# Fitting a minibinder to a strand of OPG121

An arginine stands out from a β-strand of our target, the poxvirus mRNA-decapping protein OPG121, offering both a charged tip and a long stem to pack against. We approach it with a 70-residue minibinder. Every structure and binding effect here is computed, not measured.

Target sequence: MGITMDEEVIFETPRELISIKRIKDIPRSKDTHVFAACITSDGYPLIGARRTSFAFQAILSQQNSDSIFRVSTKLLRFMYYNELREIFRRLRKGSINNIDPHFEELILLGGKLDKKESIKDCLRRELKEESDERITVKEFGNVILKLTTRDKLFNKVYIGYCMACFINQSLEDLSHTSIYNVEIRKIKSLNDCINDDKYEYLSYIYNMLVNSK

Starting binder: MRIVFADEVVLGGRTYYLFVTEDGQIFLKLKADPNALSMEEAEELAYEMLEEDDDYDPDDPDNLLRFRRR

Modelled complex:
């Protein structure tokens, strides 16, 4: 029993409201983003962990020197411990209760489609770049999912398109290898992330991309 | 509401004024150049924000997005 082309499934986490919908074709625009649901040669779904949290990046991207801004203590749970170090030593005890020492900024690998680049070429390029040249794609799945995400923390909507990428490497080929990419700190099995708020919808994405015809 | 801590911190290679209130609110002001605001002037901006919003709700998305993104 597969998902119909127009069926929309909605998930909610503390951070995100995400709509997942199977579509026929990826529309091309100047801001089209595509993502890879990577499956290893031995069947493991992969996920990336960003080197910098989006919350910390938002603080660093403040550009108007005439502005002062208030950082909600709710942001602290969405930052890495090493990002908080300079602030942490100066926080009062009450604010420290919002820190999540196990936080990881999990993402599907992928990125923005370059002009005149095919979808598959974009996915190959992004996977290669983000894995320090370790990942090569054996074949692509035929199912396309449209992911519409409202980030409730920043009140901003992101749209991306996701396809299965069956890669040549096993989980072991990728394990115990340091990643030196400037954006990605680690690529790991999604199965290691069962307790992450994103696990439910990421598992659904992988199931739809792999088990649908 | 009172600011109980004021310091300079380096975050991502840039220097900020950091203010922390007694209830744990955090203010950051980029220290941009030699003619940037003094710490005292930056602290006044933090107090102006505190006075403008005595019902501050950190869970309100408008309070988070308006002040963190440009």
């Amino acid at each position: 029993m597969g998902i119909t082309m127009d069926e929309e499934v909605i998930f909610e986490t503390p951070r995100e409201l995400i709509s997942i919908k199977r579509i026929k074709d990826i529309p091309r625009s100047k801001d089209t983003h595509v993502f890879a649901a990577c499956i290893t040669s031995d069947g493991y779904p992969l996920i990336g962990a960003r080197r910098t949290s989006f919350a910390f990046q938002a603080i660093l991207s403040q550009q108007n020197s005439d502005s002062i801004f208030r950082v909600s203590t709710k942001l602290l749970r969405f930052m890495y411990y090493n990002e908080l170090r300079e602030i942490f030593r100066r926080l009062r005890k009450g604010s420290i209760n919002n820190i999540d020492p196990h936080f990881e900024e999990l993402i599907l690998l992928g990125g923005k489609l370059d002009k005149k680049e095919s979808i598959k070429d974009c996915l190959r390029r992004e996977l290669k770049e983000e894995s320090d040249e370790r990942i090569t794609v054996k074949e692509f799945g035929n199912v396309i999912l449209k992911l519409t995400t409202r980030d409730k923390l920043f009140n901003k909507v992101y749209i991306g398109y996701c396809m299965a990428c069956f890669i040549n490497q096993s989980l072991e080929d990728l394990s115990h290898t340091s990643i030196y990419n400037v954006e990605i700190r680690k690529i790991k099995s999604l199965n290691d992330c069962i307790n992450d708020d994103k696990y439910e919808y990421l598992s659904y994405i992988y199931n739809m991309l792999v088990n649908s015809k | 509401m009172r600011i109980v801590f004021a310091d300079e911190v380096v975050l991502g290679g840039r220097t900020y004024y950091l203010f922390v209130t007694e209830d744990g609110q955090i203010f950051l002001k980029l220290k941009a150049d030699p003619n940037a605001l003094s710490m005292e002037e930056a602290e006044e901006l933090a107090y102006e924000m505190l006075e403008e919003d005595d019902d501050y709700d950190p869970d309100d998305p408008d309070n988070l997005l308006r002040f963190r993104r440009r």

That arginine is Arg70, on a target strand running from Ser67 to Val71. The binder's third strand pairs with this strand through backbone hydrogen bonds, while its first two strands reach target helices bearing Phe56, Ile59, Ile87 and Arg90. Each mutant makes one replacement in the current lead, the best binder so far, which at first is the starting design.

## The paired strands

Carrying Lys29Leu, the binder is predicted to bind far worse than the current lead. Lys29, on the third strand, hydrogen-bonds to the backbone of target Ser65 and Ser67 and lies against Asp66, Ser67 and Ile68. The leucine mutant cannot be placed reliably on the target, so we can only infer that its branched side chain fits poorly.

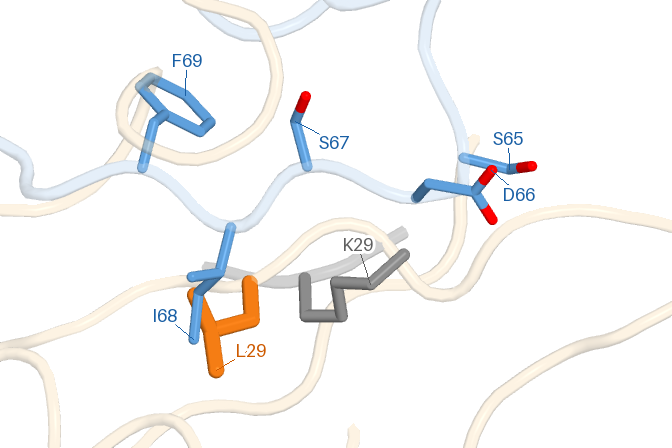
Lys29Leu is overlaid on the earlier pose near target Ser65 to Phe69, with the old side chain gray, the new one orange and target residues blue. Only one of the repeated predictions is pictured each time, with dashes for its possible hydrogen bonds; the description keeps to bonds found in a majority of the models.

What Lys29Ala does to predicted binding is improve it greatly, and this mutant becomes the current lead. Alanine gives up the lysine's hydrogen bonds and touches only target Ile68. Some contacts elsewhere also go, but binder Leu30 now reaches target Gln63, and binder Leu37 reaches Asp66. A small side chain probably lets this edge of the binder settle against the target loop.

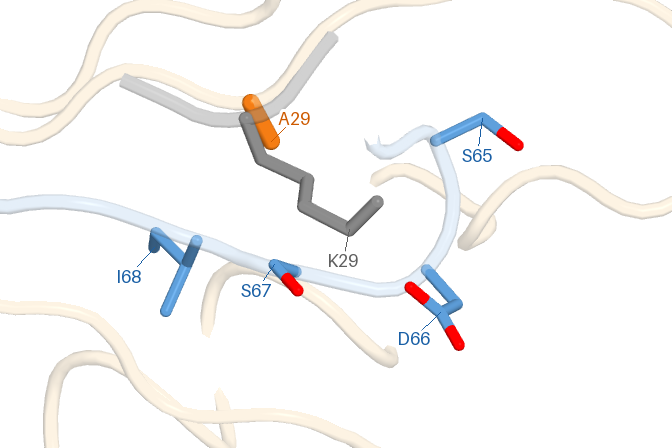
Lys29Ala is shown with target Ser65, Asp66, Ser67 and Ile68.

Once Leu28Phe is introduced, binding is expected to stay level with the current lead. Both residues pair with the backbone of target Phe69 and rest against Phe69 and Val71. The ring also reaches target Ile87, without evident benefit, so leucine stays.

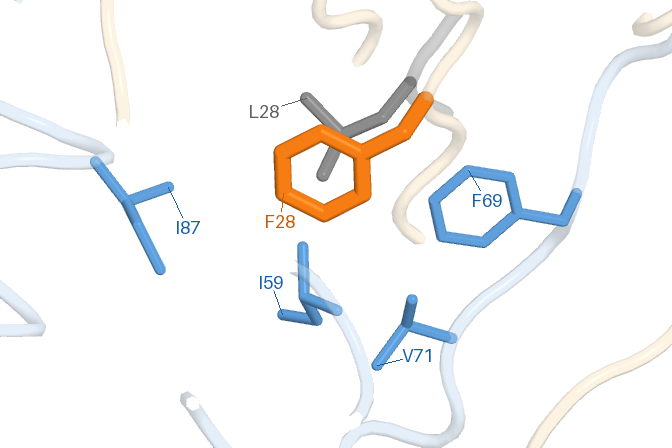
Leu28Phe is shown among target Ile59, Phe69, Val71 and Ile87.

With Leu28Tyr, the modelled binder binds far worse than the current lead. No trustworthy pose emerges to compare with leucine's contacts. Since phenylalanine is tolerated, the likely difficulty is the added hydroxyl, which needs extra room and is costly to bury among nonpolar groups.

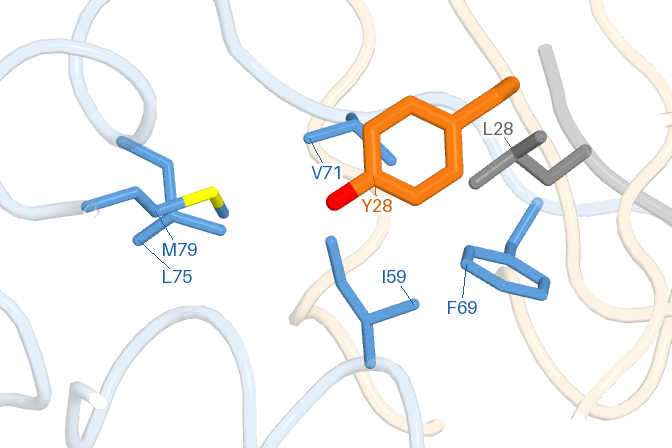
Leu28Tyr is overlaid on the earlier pose among target Ile59, Phe69, Val71, Leu75 and Met79.

## The target's helices and flanking loops

The predicted effect of Leu11Glu is to reduce binding sharply. Leu11, on the binder's first strand, nestles against target Phe56 and Ile87. Glutamate instead contacts target Glu86 and bonds to its backbone, while binder Tyr16 and Leu28 lose their packing against target Phe69. Trading hydrophobic contact for a charge beside another acid appears to be a poor exchange.

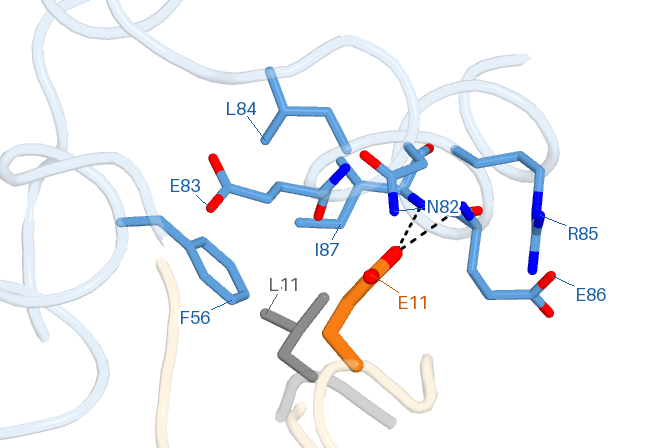
Leu11Glu is shown with target Phe56 and the stretch from Asn82 to Ile87.

With Leu64Pro in place, binding is expected to remain about level. In a binder loop, Leu64 makes a backbone hydrogen bond with target Ser72 and touches Leu153 and Phe154. The proline mutant sits differently, with Pro64 meeting target Leu76 and Ile99 and bonding to the backbone of Asn97. The shifted arrangement offers no clear advantage, and we keep leucine.

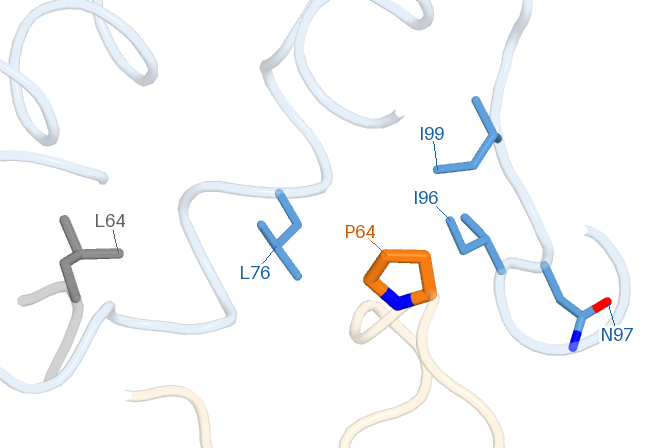
Leu64Pro is shown near target Leu76, Ile96, Asn97 and Ile99, with the old binder overlaid on the new pose.

Carrying Leu37Glu, the binder is computed to bind worse than the current lead. Leu37, in another binder loop, shares a backbone hydrogen bond with target Ser65 and lies along Asp66 and Ser67. Glutamate only grazes Ser65 and Asp66. Repulsion from the aspartate may contribute, but so may the loss of leucine's packing.

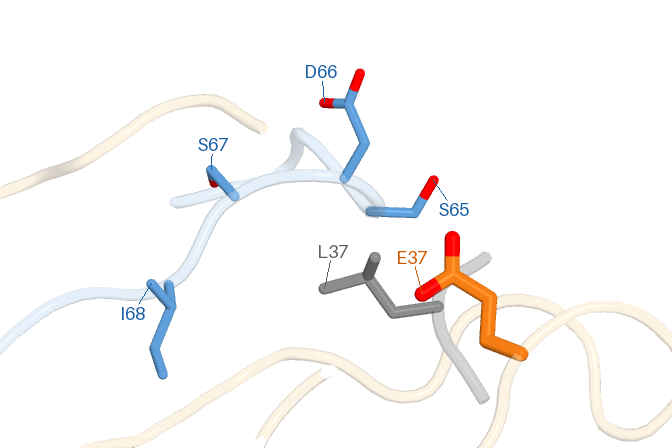
Leu37Glu is shown beside target Ser65 to Ile68.

What Leu37Gln does to modelled binding is also to reduce it. Glutamine bonds to the backbone of target Ser67 but loses leucine's packing and its bond to Ser65. Because a neutral replacement suffers too, charge alone cannot explain both results. The position seems to prefer a nonpolar side chain.

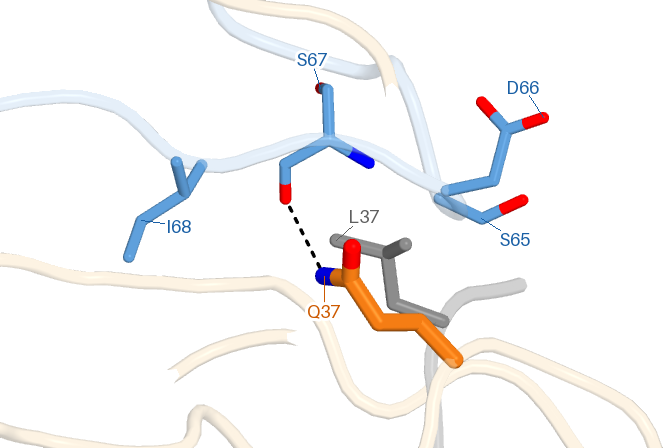
Leu37Gln is shown beside target Ser65 to Ile68.

Once Tyr16Met is made, binding is expected to match that of the current lead. Tyr16, on the binder's second strand, touches target Phe69, whereas methionine finds no lasting partner. That aromatic contact looks dispensable, but with nothing gained overall, tyrosine stays.

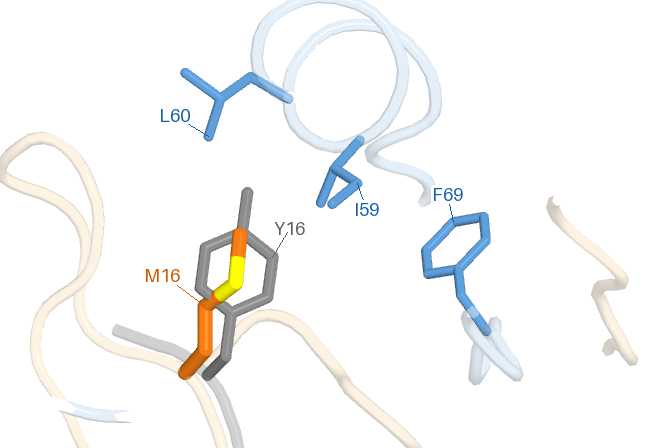
Tyr16Met is shown with target Ile59, Leu60 and Phe69.

Bearing Gly24Asp, the binder is predicted to bind better, and this mutant becomes the current lead. Glycine, early in the third strand, merely brushes target Thr73. Aspartate reaches target Leu91, Arg92 and Ser95, hydrogen-bonding to Ser95 and the backbone of Arg92. A carboxylate suits such hydrogen-bond donors and a nearby positive charge, apparently enough to outweigh losses that include the salt bridge from binder Asp7 to target Arg90.

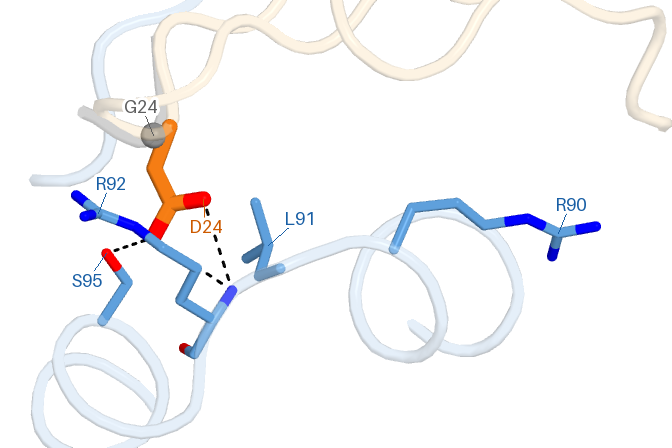
Gly24Asp is shown with target Arg90, Leu91, Arg92 and Ser95.

Pro34Glu does essentially nothing to predicted binding. Neither residue in this binder loop holds a contact with the target, which fits the indifference. We retain proline.

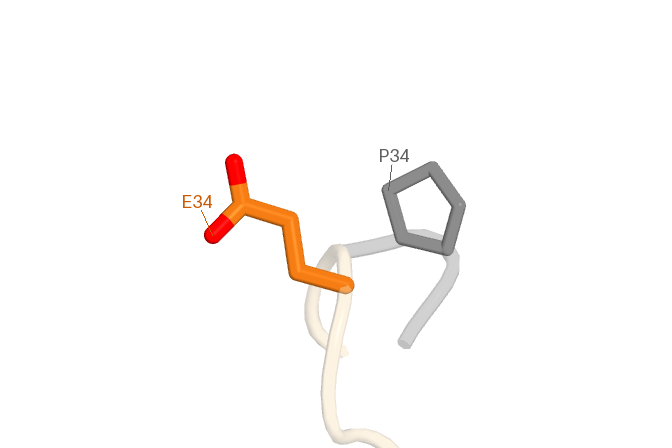
Pro34Glu is shown with no target residue near enough to draw.

## Around the target's Ile68 and Phe69

Once Ala29Pro is introduced, binding is expected to fall far below that of the current lead. Alanine rests against target Ile68, but the proline mutant has no dependable placement. Proline lacks an amide hydrogen and restricts the backbone, so it plausibly distorts the pairing strand.

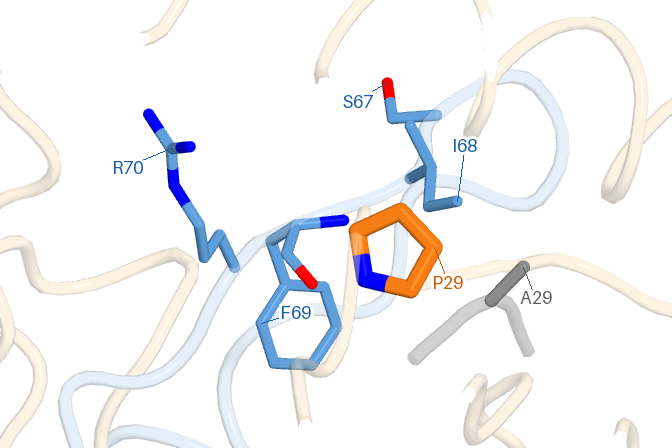
Ala29Pro is overlaid on the earlier pose beside target Ser67 to Arg70.

Carrying Leu65Val, the binder is predicted to bind like the current lead. Leu65, on its fourth strand, contacts target Ala58, Phe69, Val71 and Leu75, while the shorter valine meets Gln62 and Phe69. Keeping Phe69 covered may suffice, or a new contact from binder Pro61 to target Asn155 may compensate. Leucine stays.

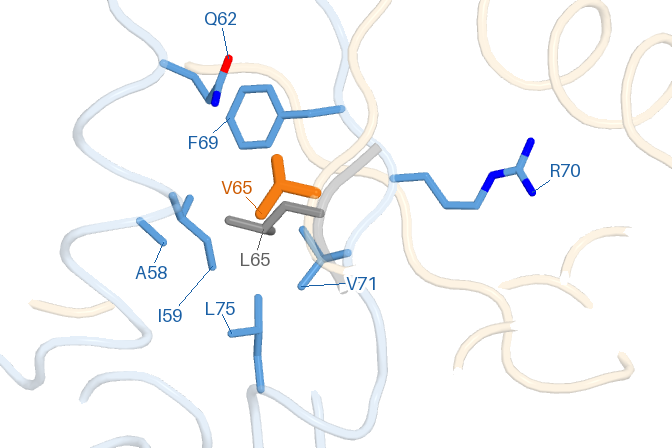
Leu65Val is shown with target residues including Ala58, Gln62, Phe69, Val71 and Leu75.

The computed effect of Leu45Trp is to weaken binding. From the binder's helix, both side chains lean on target Ile68, and the mutant even adds contacts elsewhere. The contacts therefore do not explain the decline, although the bulky indole may be hard to accommodate.

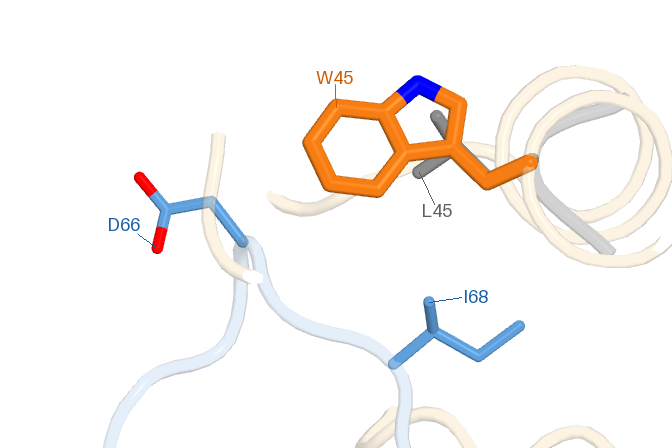
Leu45Trp is shown with target Asp66 and Ile68.

With Ala42Ser, binding is expected to hold level. Alanine and serine, on the same binder helix, both just skim target Ile68. A small polar group seems acceptable here, but the replacement is not carried forward.

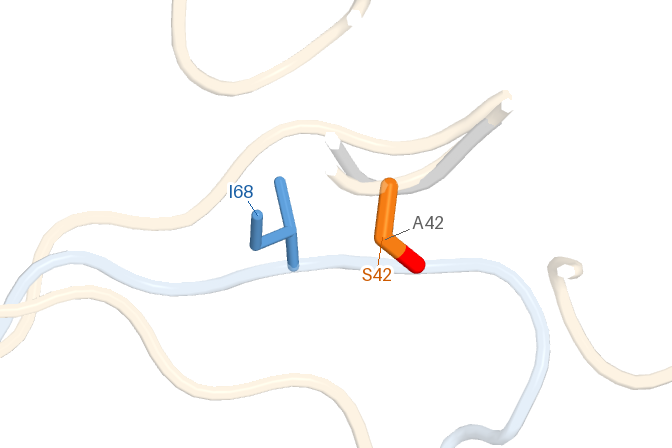
Ala42Ser is shown next to target Ile68.

Carrying Ala42Val, the modelled binder binds worse than the current lead. Valine makes fuller contact with target Ile68, but binder Phe19 loses its packing there, and binder Leu18 leaves target Arg90. Given that serine is tolerated, we infer that the branched side chain crowds its neighbours.

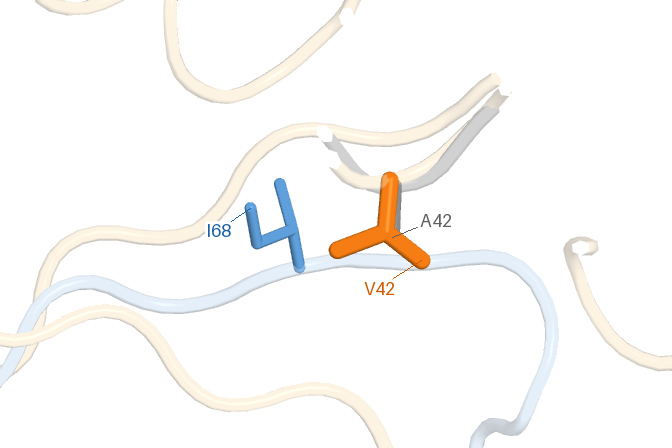
Ala42Val is shown next to target Ile68.

What Leu30Phe does to predicted binding is essentially nothing. Either side chain on the third strand lies against target Gln63, a polar loop residue that probably offers a larger ring little more to bury. The current lead is unchanged.

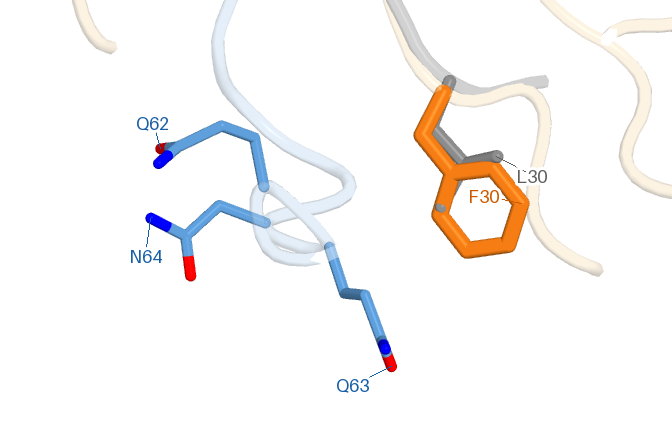
Leu30Phe is shown with target Gln62, Gln63 and Asn64.

Once Phe19Ile is made, binding is expected to increase, and this mutant becomes the current lead. Phe19, on the second strand, presses against target Ile68, which isoleucine scarcely reaches. Elsewhere, binder Arg14 gains packing with target Leu60, binder Leu28 regains Val71, and binder Asp33 bonds to Ser65, while a few other contacts lapse. Less bulk near Ile68 may let the surrounding interface seat better.

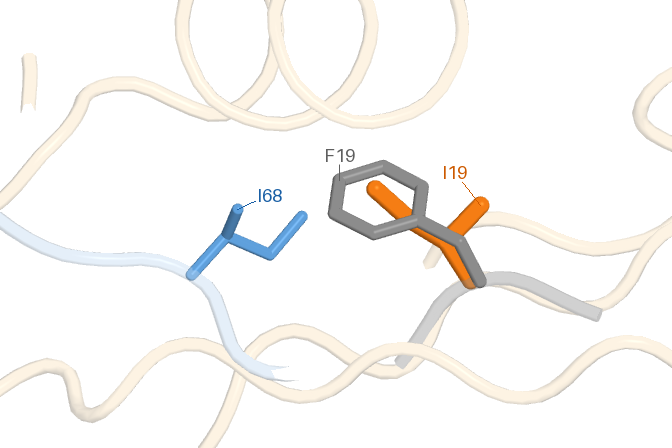
Phe19Ile is shown next to target Ile68.

## The interface as a whole

The best design combines Lys29Ala, Gly24Asp and Phe19Ile. It is predicted to bind far better than the starting binder, and its interface is modelled with confidence.

Final binder: MRIVFADEVVLGGRTYYLIVTEDDQIFLALKADPNALSMEEAEELAYEMLEEDDDYDPDDPDNLLRFRRR

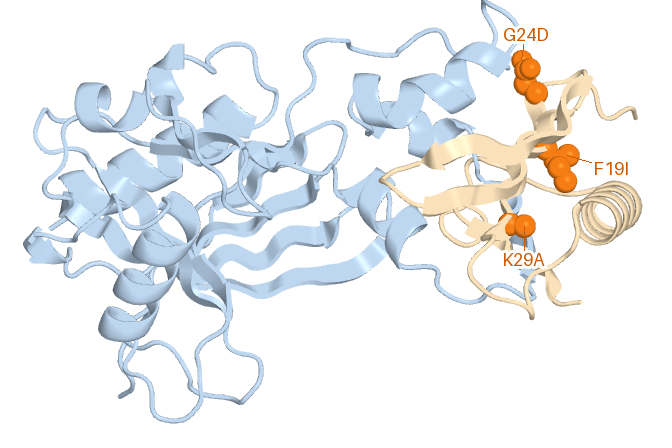
The final complex shows the target in pale blue and the binder in pale orange, with side chains that differ from the start as orange spheres.

The predictions favor a binder that pairs with the target strand from both sides. Binder Ile26 and Leu28 bond to the backbone of target Val71 and Phe69, while binder Arg66, Arg68 and Arg70 bond to that of target Arg70, Ile68 and Asp66, respectively. The target's Arg70 is further held by a salt bridge from binder Asp53, a hydrogen bond from Gln25, and packing from Phe27 and Tyr56.

Around this core, the favored binder has leucine at 11 against target Phe56, leucine or phenylalanine at 28, and leucine at 37 along the target loop. Aspartate at 24 bonds to target Ser95 and, in the final model, forms a salt bridge with Arg92. Near target Ile68, modest size is preferred: alanine at binder position 29, alanine or serine at 42, isoleucine at 19 and leucine at 45.

Binder positions 16, 30, 34 and 65 tolerate the replacements tried, as does 64 with a shift in pose. The predictions argue against glutamate at 11, glutamate or glutamine at 37, tyrosine at 28, leucine or proline at 29, and added bulk where the binder's helix faces the target's Ile68.